The starting design was an 89-residue minibinder that laid its first β-strand along a CHY-type domain-containing protein from Micrococcales. Nothing was measured in the laboratory: all structures and effects came from computer prediction.

Target sequence: MRDAPLDSHGIRVHGLPIDAETRCVHWNGPSDVVAIRFHCCDRFYPCHDCHEAVADHPSEVWDADEREVHALLCGACGATHAIETYLGVESCPACGAAFNPGCRLHRHLYFG

Starting design: QEILFKFYIYMYRKKGDKRKLGFSVESKDGNLRKFEFEVPKEIAIEIYKFLKKKFLGRELTEEEVERIIEEIKNIFGIDYKEYEEKPKQ

Folding the sequences together gives this model.
């Protein structure tokens, strides 16, 4: 697949996003408003499937000692959050938008 | 009946030439199995290419998951560590 980036609140989101709140072809429900910055390429993607669809390299997991890094983008408001903040919440601490709770099973794909 | 799994590939960074390649499979019930291979970087990349070329975008049966794991062991001559997580609810 070819990369089809969109801007979310001035931040470029790569992969296959379909709107400015970082919903993508893989995850496009009301609460699918999160994009993750990947260490391997320093780019935000809406999900792991988006990264795998367009990238020619394996995704790299953030180490457990890197949880201060702002690798989480809330597509609803454009705020970025530290990994440790994201892992401790169910909604955006800046705007209150709900995060999809189903993402809990996929955290190992992004964060160590 | 037949349980289908979606699979994911990811990489942990390590110091030096070693890498830890992760391969996880997730059922619709939320059952998650993780397989981890600690290997030289070039071998991790070859395992990644093998998996991506052969299985990207497919749901897998349990038999297919077991066959994939056996193929990696046989082709690359390596062992793995396996972890299983059940849904918390």
């Amino acid at each position: 697949m070819r990369d089809a980036p969109l801007d979310s609140h001035g931040i470029r989101v790569h992969g296959l996003p379909i709107d400015a709140e970082t919903r993508c072809v893989h995850w496009n429900g009301p609460s699918d408003v999160v994009a993750i910055r990947f260490h391997c390429c320093d780019r935000f993607y809406p999900c792991h499937d988006c990264h795998e669809a367009v990238a020619d390299h394996p995704s790299e997991v953030w180490d457990a000692d890197e949880r201060e890094v702002h690798a989480l983008l809330c597509g609803a408001c454009g705020a970025t959050h530290a990994i440790e903040t994201y892992l401790g919440v169910e909604s955006c601490p800046a705007c209150g938008a709900a995060f999809n709770p189903g993402c809990r099973l996929h955290r190992h794909l992004y964060f160590g | 009946q037949e349980i289908l799994f979606k699979f994911y590939i990811y990489m942990y960074r390590k110091k030096g030439d070693k890498r830890k390649l992760g391969f996880s499979v997730e059922s619709k019930d939320g059952n998650l199995r993780k397989f981890e291979f600690e290997v030289p970087k070039e071998i991790a990349i070859e395992i990644y290419k093998f998996l991506k070329k052969k299985f990207l975008g497919r749901e897998l049966t349990e038999e297919e998951v077991e066959r994939i794991i056996e193929e990696i062991k046989n082709i690359f001559g390596i062992d793995y560590k396996e972890y299983e997580e059940k849904p918390k609810q």

The binder's Ile9 and Met11 made backbone hydrogen bonds with the target's His48, Ser59 and Val61. Its Tyr8 and Tyr10, helped by the neighbouring strands, covered the target's Leu105, His106, His108 and Leu109. From the binder's first helix, Ile45 and Tyr48 rested on the target's Pro58, while at the edges the binder's Lys6 and Arg13 formed salt bridges.

The first design changed isoleucine 9 to leucine and tyrosine 48 to tryptophan, and was predicted to bind more tightly. Leu9 added a backbone hydrogen bond to the target's Ser59. Trp48 gave up a bond to the backbone of the target's His57, but kept one to Glu52 and extended its packing to Asp56. The broader ring may have covered this loop better. Both replacements entered the parent sequence, the best design so far and the basis for further changes.

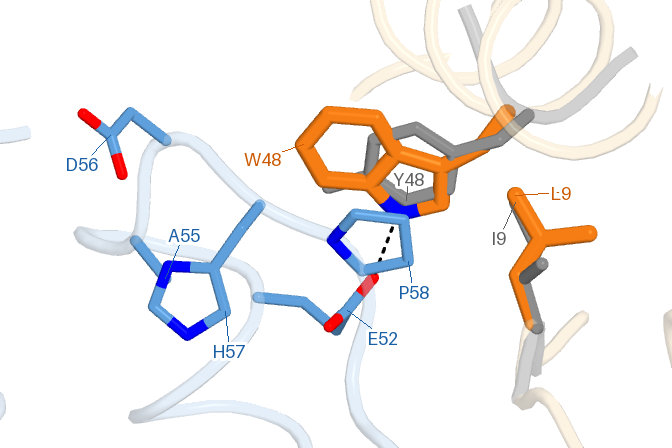
Tyrosine 48 to tryptophan and isoleucine 9 to leucine near the target's Glu52 and Pro58, with old side chains gray, new ones orange and target residues blue. Only one of the repeated predictions is pictured each time, with dashes for its possible hydrogen bonds; only those that persist from model to model count as bonds in the text.

Changing tyrosine 8 to valine, tyrosine 12 to asparagine and tryptophan 48 to tyrosine was expected to hurt badly. No reliable binding arrangement emerged. All three side chains shrank, plausibly removing cover from the target's Leu109, Val61 and Pro58, respectively.

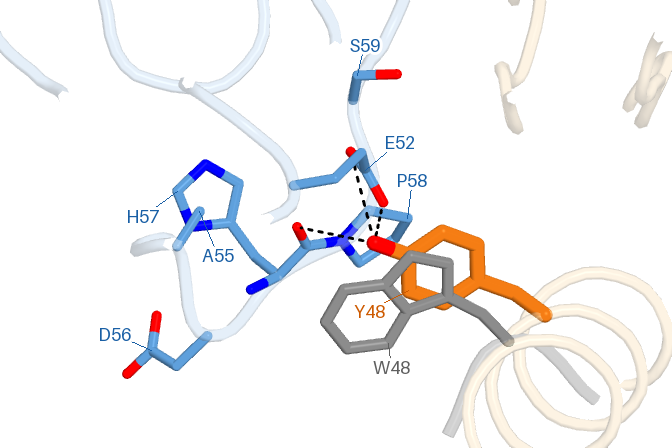
Tryptophan 48 to tyrosine beside the target's Glu52, His57 and Pro58.

Arginine 13 to histidine, glutamate 26 to tyrosine and lysine 52 to phenylalanine together were predicted to destabilize the complex greatly. The binder could not be placed with confidence. Arg13 had formed salt bridges with the target's Asp63 and Glu66, which a shorter, mostly neutral histidine would struggle to keep. The other replacements removed hydrogen-bonding partners of the target's His106 and Glu52.

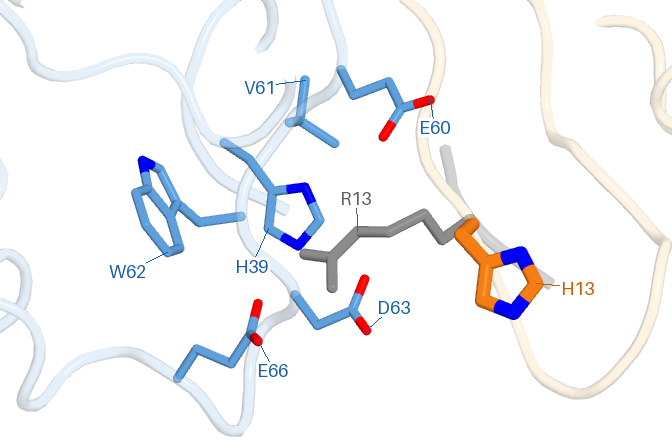
Arginine 13 to histidine near the target's His39, Asp63 and Glu66.

With tyrosine 8 to tryptophan, tyrosine 10 to glutamine and arginine 13 to glutamate, much weaker binding was predicted. Trp8 kept the old contacts, but Gln10 lost the target's Val61 while gaining a bond to the His108 backbone. Glu13 made no lasting contact, probably because it brought negative charge to an acidic patch.

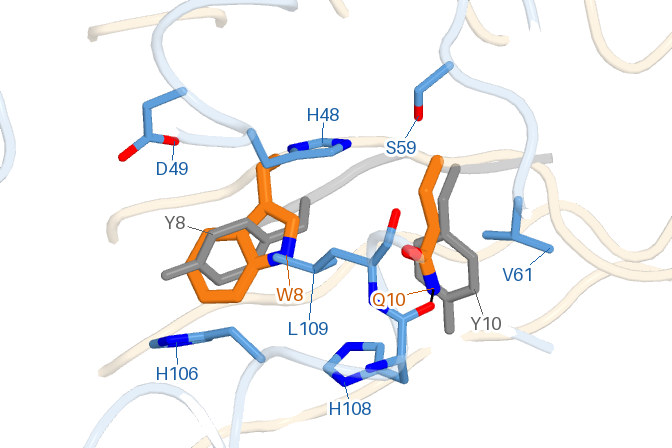
Tyrosine 10 to glutamine and tyrosine 8 to tryptophan among the target's Val61, His106, His108 and Leu109.

The next design, tryptophan 48 to arginine with glutamate 70 to asparagine, was expected to hurt considerably. Arg48 formed a salt bridge with the target's Glu52 but no longer packed against Asp56 or His57. Position 70 lay off the interface, suggesting that a charge pair was a poor substitute for the ring.

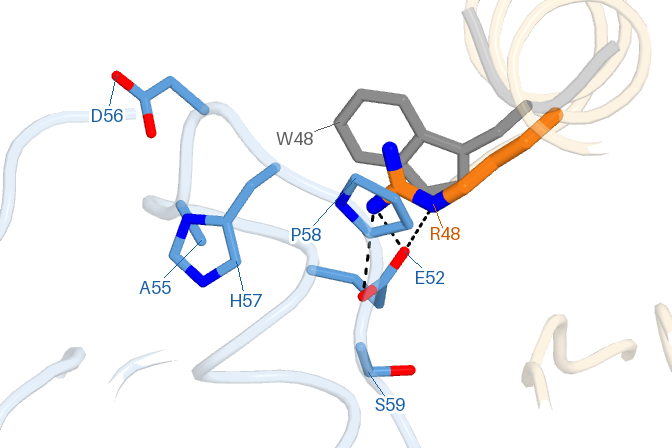
Tryptophan 48 to arginine facing the target's Glu52 and Pro58.

Leucine 9 to glutamine, methionine 11 to isoleucine and tryptophan 48 to tyrosine gave a design predicted to bind more weakly. Both strand positions kept their contacts. Tyr48 gained hydrogen bonds to the target's Ser59 but left Asp56 and His57, again hinting that coverage of this loop mattered.

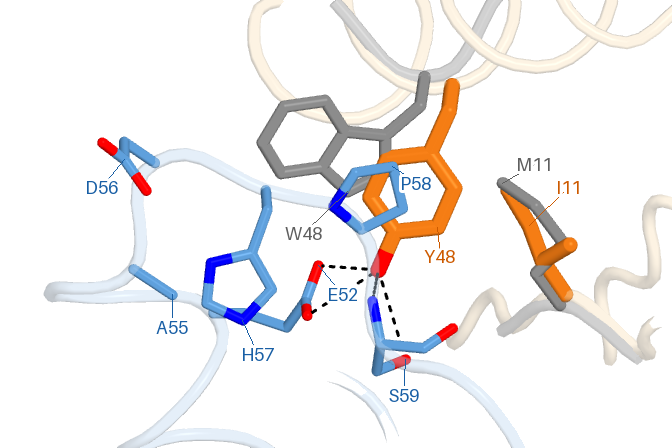
Tryptophan 48 to tyrosine and methionine 11 to isoleucine around the target's Pro58 and Ser59.

Methionine 11 to threonine, arginine 19 to tyrosine and lysine 34 to isoleucine were predicted to stabilize the complex. Thr11 preserved the strand pairing and added a bond to the backbone of the target's Ser59, as a short hydroxyl side chain can. Tyr19 only grazed the target's Glu60, and Ile34 packed against His108 as lysine had. The binder's Tyr12 gained a hydrogen bond to the target's Asp63, while its Arg13 lost His39. The credit could not be divided, and all three joined the parent sequence.

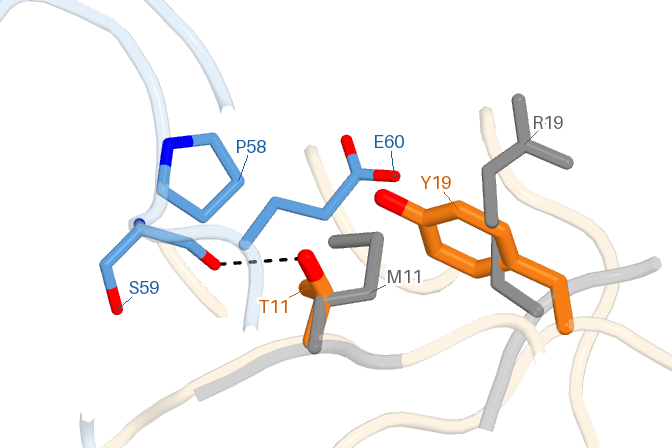
Methionine 11 to threonine and arginine 19 to tyrosine by the target's Pro58, Ser59 and Glu60.

A large destabilization was predicted for isoleucine 34 to threonine, isoleucine 45 to valine and leucine 56 to isoleucine. Val45 still met the target's Pro58, and position 56 remained marginal. However, the smaller, polar Thr34 scarcely reached the target's His108, and the binder's Ser24 stopped packing there too, so exposing that ring may have been costly.

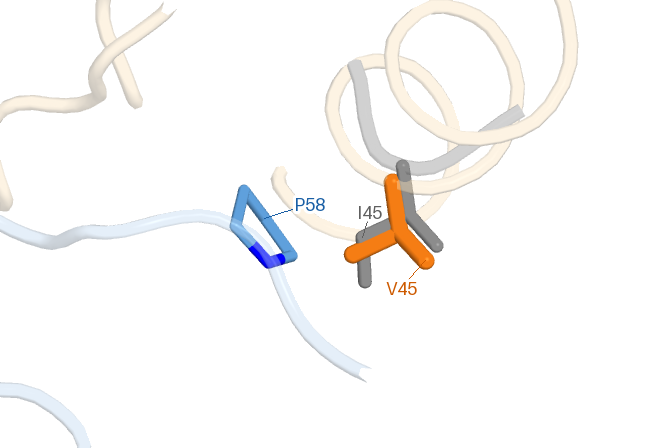
Isoleucine 45 to valine against the target's Pro58.

Glutamate 26 to alanine with leucine 32 to glutamate was expected to hurt severely. No dependable complex was modelled. The original side chains had covered the target's Leu105, His106 and His108; trimming one and charging the other probably spoiled that packing.

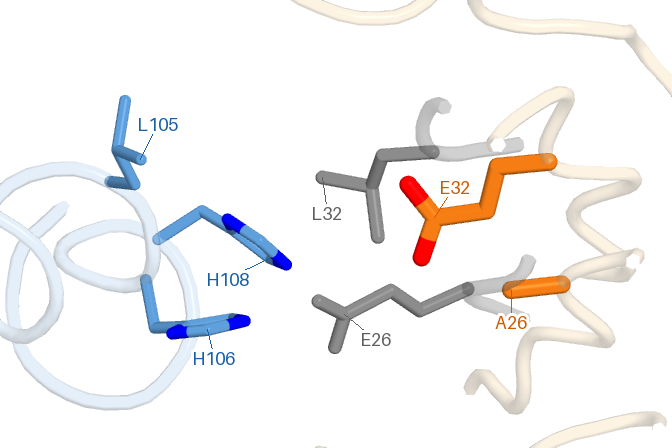
Leucine 32 to glutamate and glutamate 26 to alanine near the target's Leu105, His106 and His108.

Changing lysine 6 to arginine, tyrosine 12 to methionine and lysine 52 to glutamate led to far weaker predicted binding. The binder's position was again uncertain. Arginine could in principle still pair with the target's Asp49, but methionine lacked the hydroxyl for Asp63. Glutamate could not donate lysine's bonds to the backbone of the target's Glu52 and Ala55.

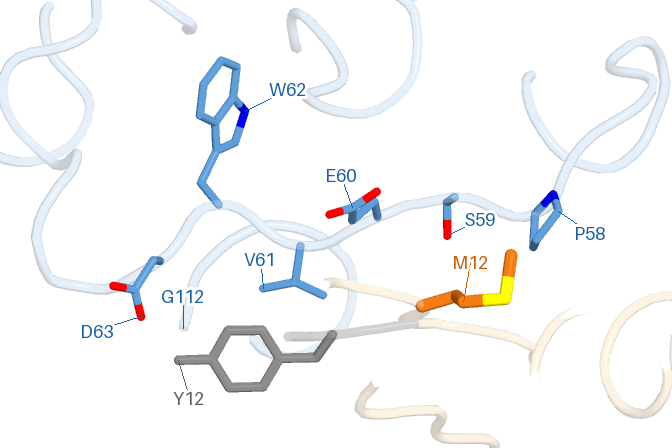
Tyrosine 12 to methionine near the target's Val61 and Asp63, with the variant laid onto the earlier design's pose.

Leucine 9 to threonine and serine 24 to proline were predicted to destabilize the complex markedly. Thr9 gained a hydrogen bond to the target's Glu52, but Pro24 lost serine's bond to His108. Proline also lacks the backbone NH used in a sheet, and distortion might explain why the binder's Leu32 and Ile34 lost contacts too.

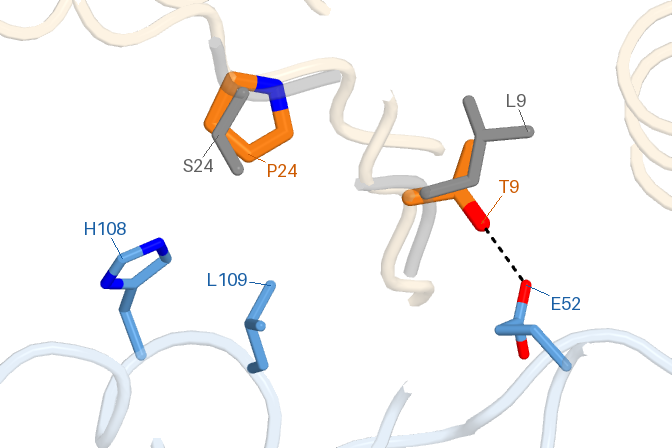
Leucine 9 to threonine and serine 24 to proline with the target's Glu52, His108 and Leu109.

The combination of tyrosine 8 to phenylalanine, leucine 9 to tryptophan and leucine 56 to methionine was expected to hurt greatly. Lacking the hydroxyl, Phe8 lost its bond to the target's His106, and it also left His48. Trp9 added no contact. Met56 packed against the target's Glu52, but the binder's Trp48 stopped doing so and its Tyr12 lost Asp63.

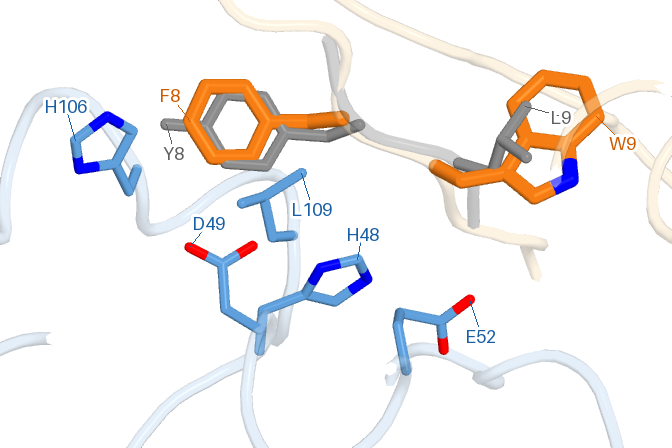
Tyrosine 8 to phenylalanine and leucine 9 to tryptophan near the target's His48, Glu52 and His106.

Tyrosine 8 to phenylalanine, now with leucine 9 to isoleucine and lysine 88 to methionine, was predicted to bind far more weakly. Met88 removed a like charge near the target's Arg104, and Ile9 kept its backbone bond. Phe8 shed the same contacts as before, making it a likely contributor.

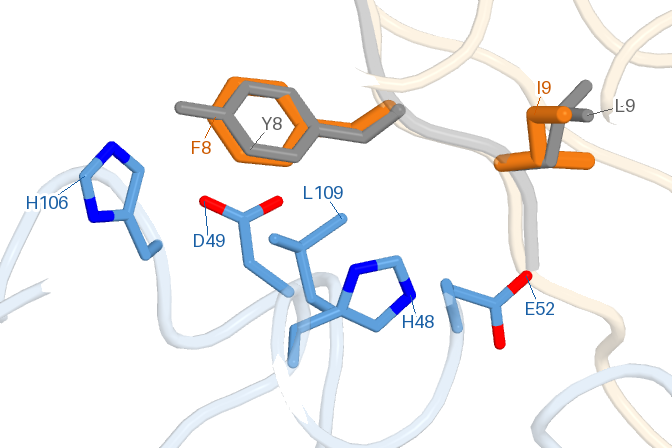
Tyrosine 8 to phenylalanine and leucine 9 to isoleucine beside the target's His48, His106 and Leu109.

Weaker binding was predicted for tyrosine 8 to histidine, tyrosine 10 to phenylalanine and threonine 11 to leucine. The binder's His8 bonded to the target's Asp49 but abandoned His106. Phe10 retained tyrosine's packing, whereas Leu11 traded threonine's extra bond for contact with the target's Glu60.

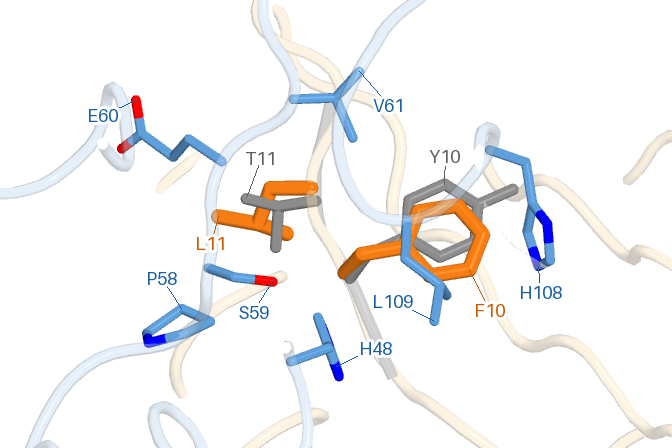
Tyrosine 10 to phenylalanine and threonine 11 to leucine along the target's Ser59, Val61 and His108.

Pairing tyrosine 8 to histidine with isoleucine 34 to leucine was expected to hurt. The shorter ring again missed the target's His106, and Leu34 only brushed His108. New contacts from the binder's Arg13 to the target's His39 and Glu60 apparently did not compensate.

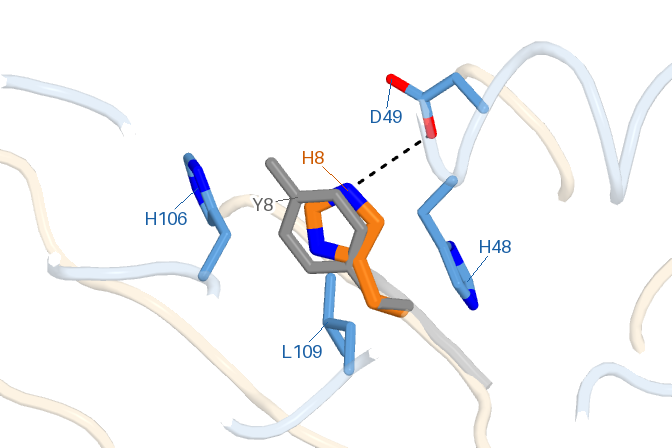
Tyrosine 8 to histidine among the target's His48, Asp49 and His106.

Glutamate 26 to isoleucine, lysine 28 to glutamate and glycine 30 to glutamate were expected to help. Ile26 exchanged a hydrogen bond to the target's His106 for packing and stayed on Leu105. Glu30 supplied a side chain against that leucine as the binder's Leu32 withdrew from it, while Glu28 made no steady contact. Better nonpolar coverage was a plausible explanation, and all three were kept.

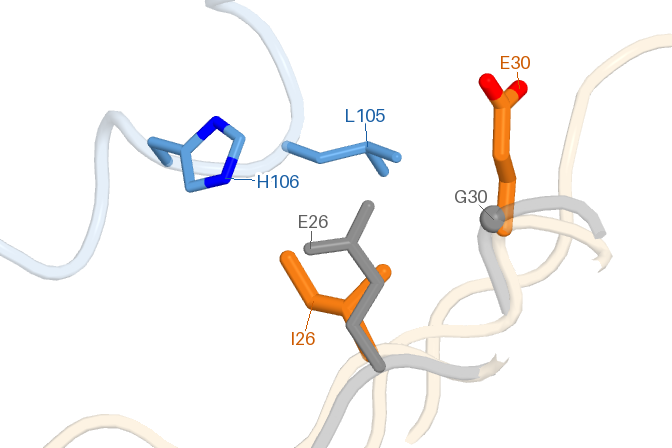
Glutamate 26 to isoleucine and glycine 30 to glutamate against the target's Leu105 and His106.

This design was the best overall, with a confidently modelled interface, and was predicted to bind far more tightly than the start.

Final sequence: QEILFKFYLYTYRKKGDKYKLGFSVISEDENLRIFEFEVPKEIAIEIWKFLKKKFLGRELTEEEVERIIEEIKNIFGIDYKEYEEKPKQ

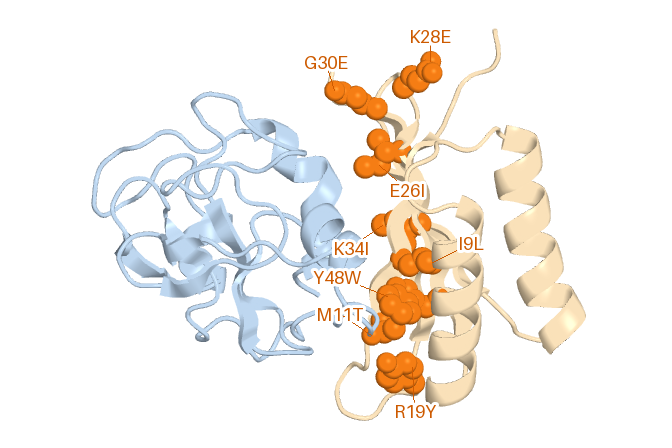
The whole final complex, with the target pale blue, the binder pale orange and side chains differing from the start as orange spheres.

Although replacements were only tested in groups, the predictions favored a consistent interface. The binder's first strand paired with the target's Ser59 and Val61, with threonine at 11 adding a bond. Tyrosine suited position 8, reaching both His48 and His106 of the target, with an aromatic ring at 10 and tyrosine at 12. Tryptophan at 48 and isoleucine at 45 covered the target's Pro58, beside a hydrogen-bonding lysine at 52. The target's Leu105, His106 and His108 were best served by Ile26, Leu32 and Ile34, supported by Ser24 and Glu30. The predictions argued against shrinking these packing residues, putting proline in the sheet, or placing acids at binder positions 13, 32 and 52.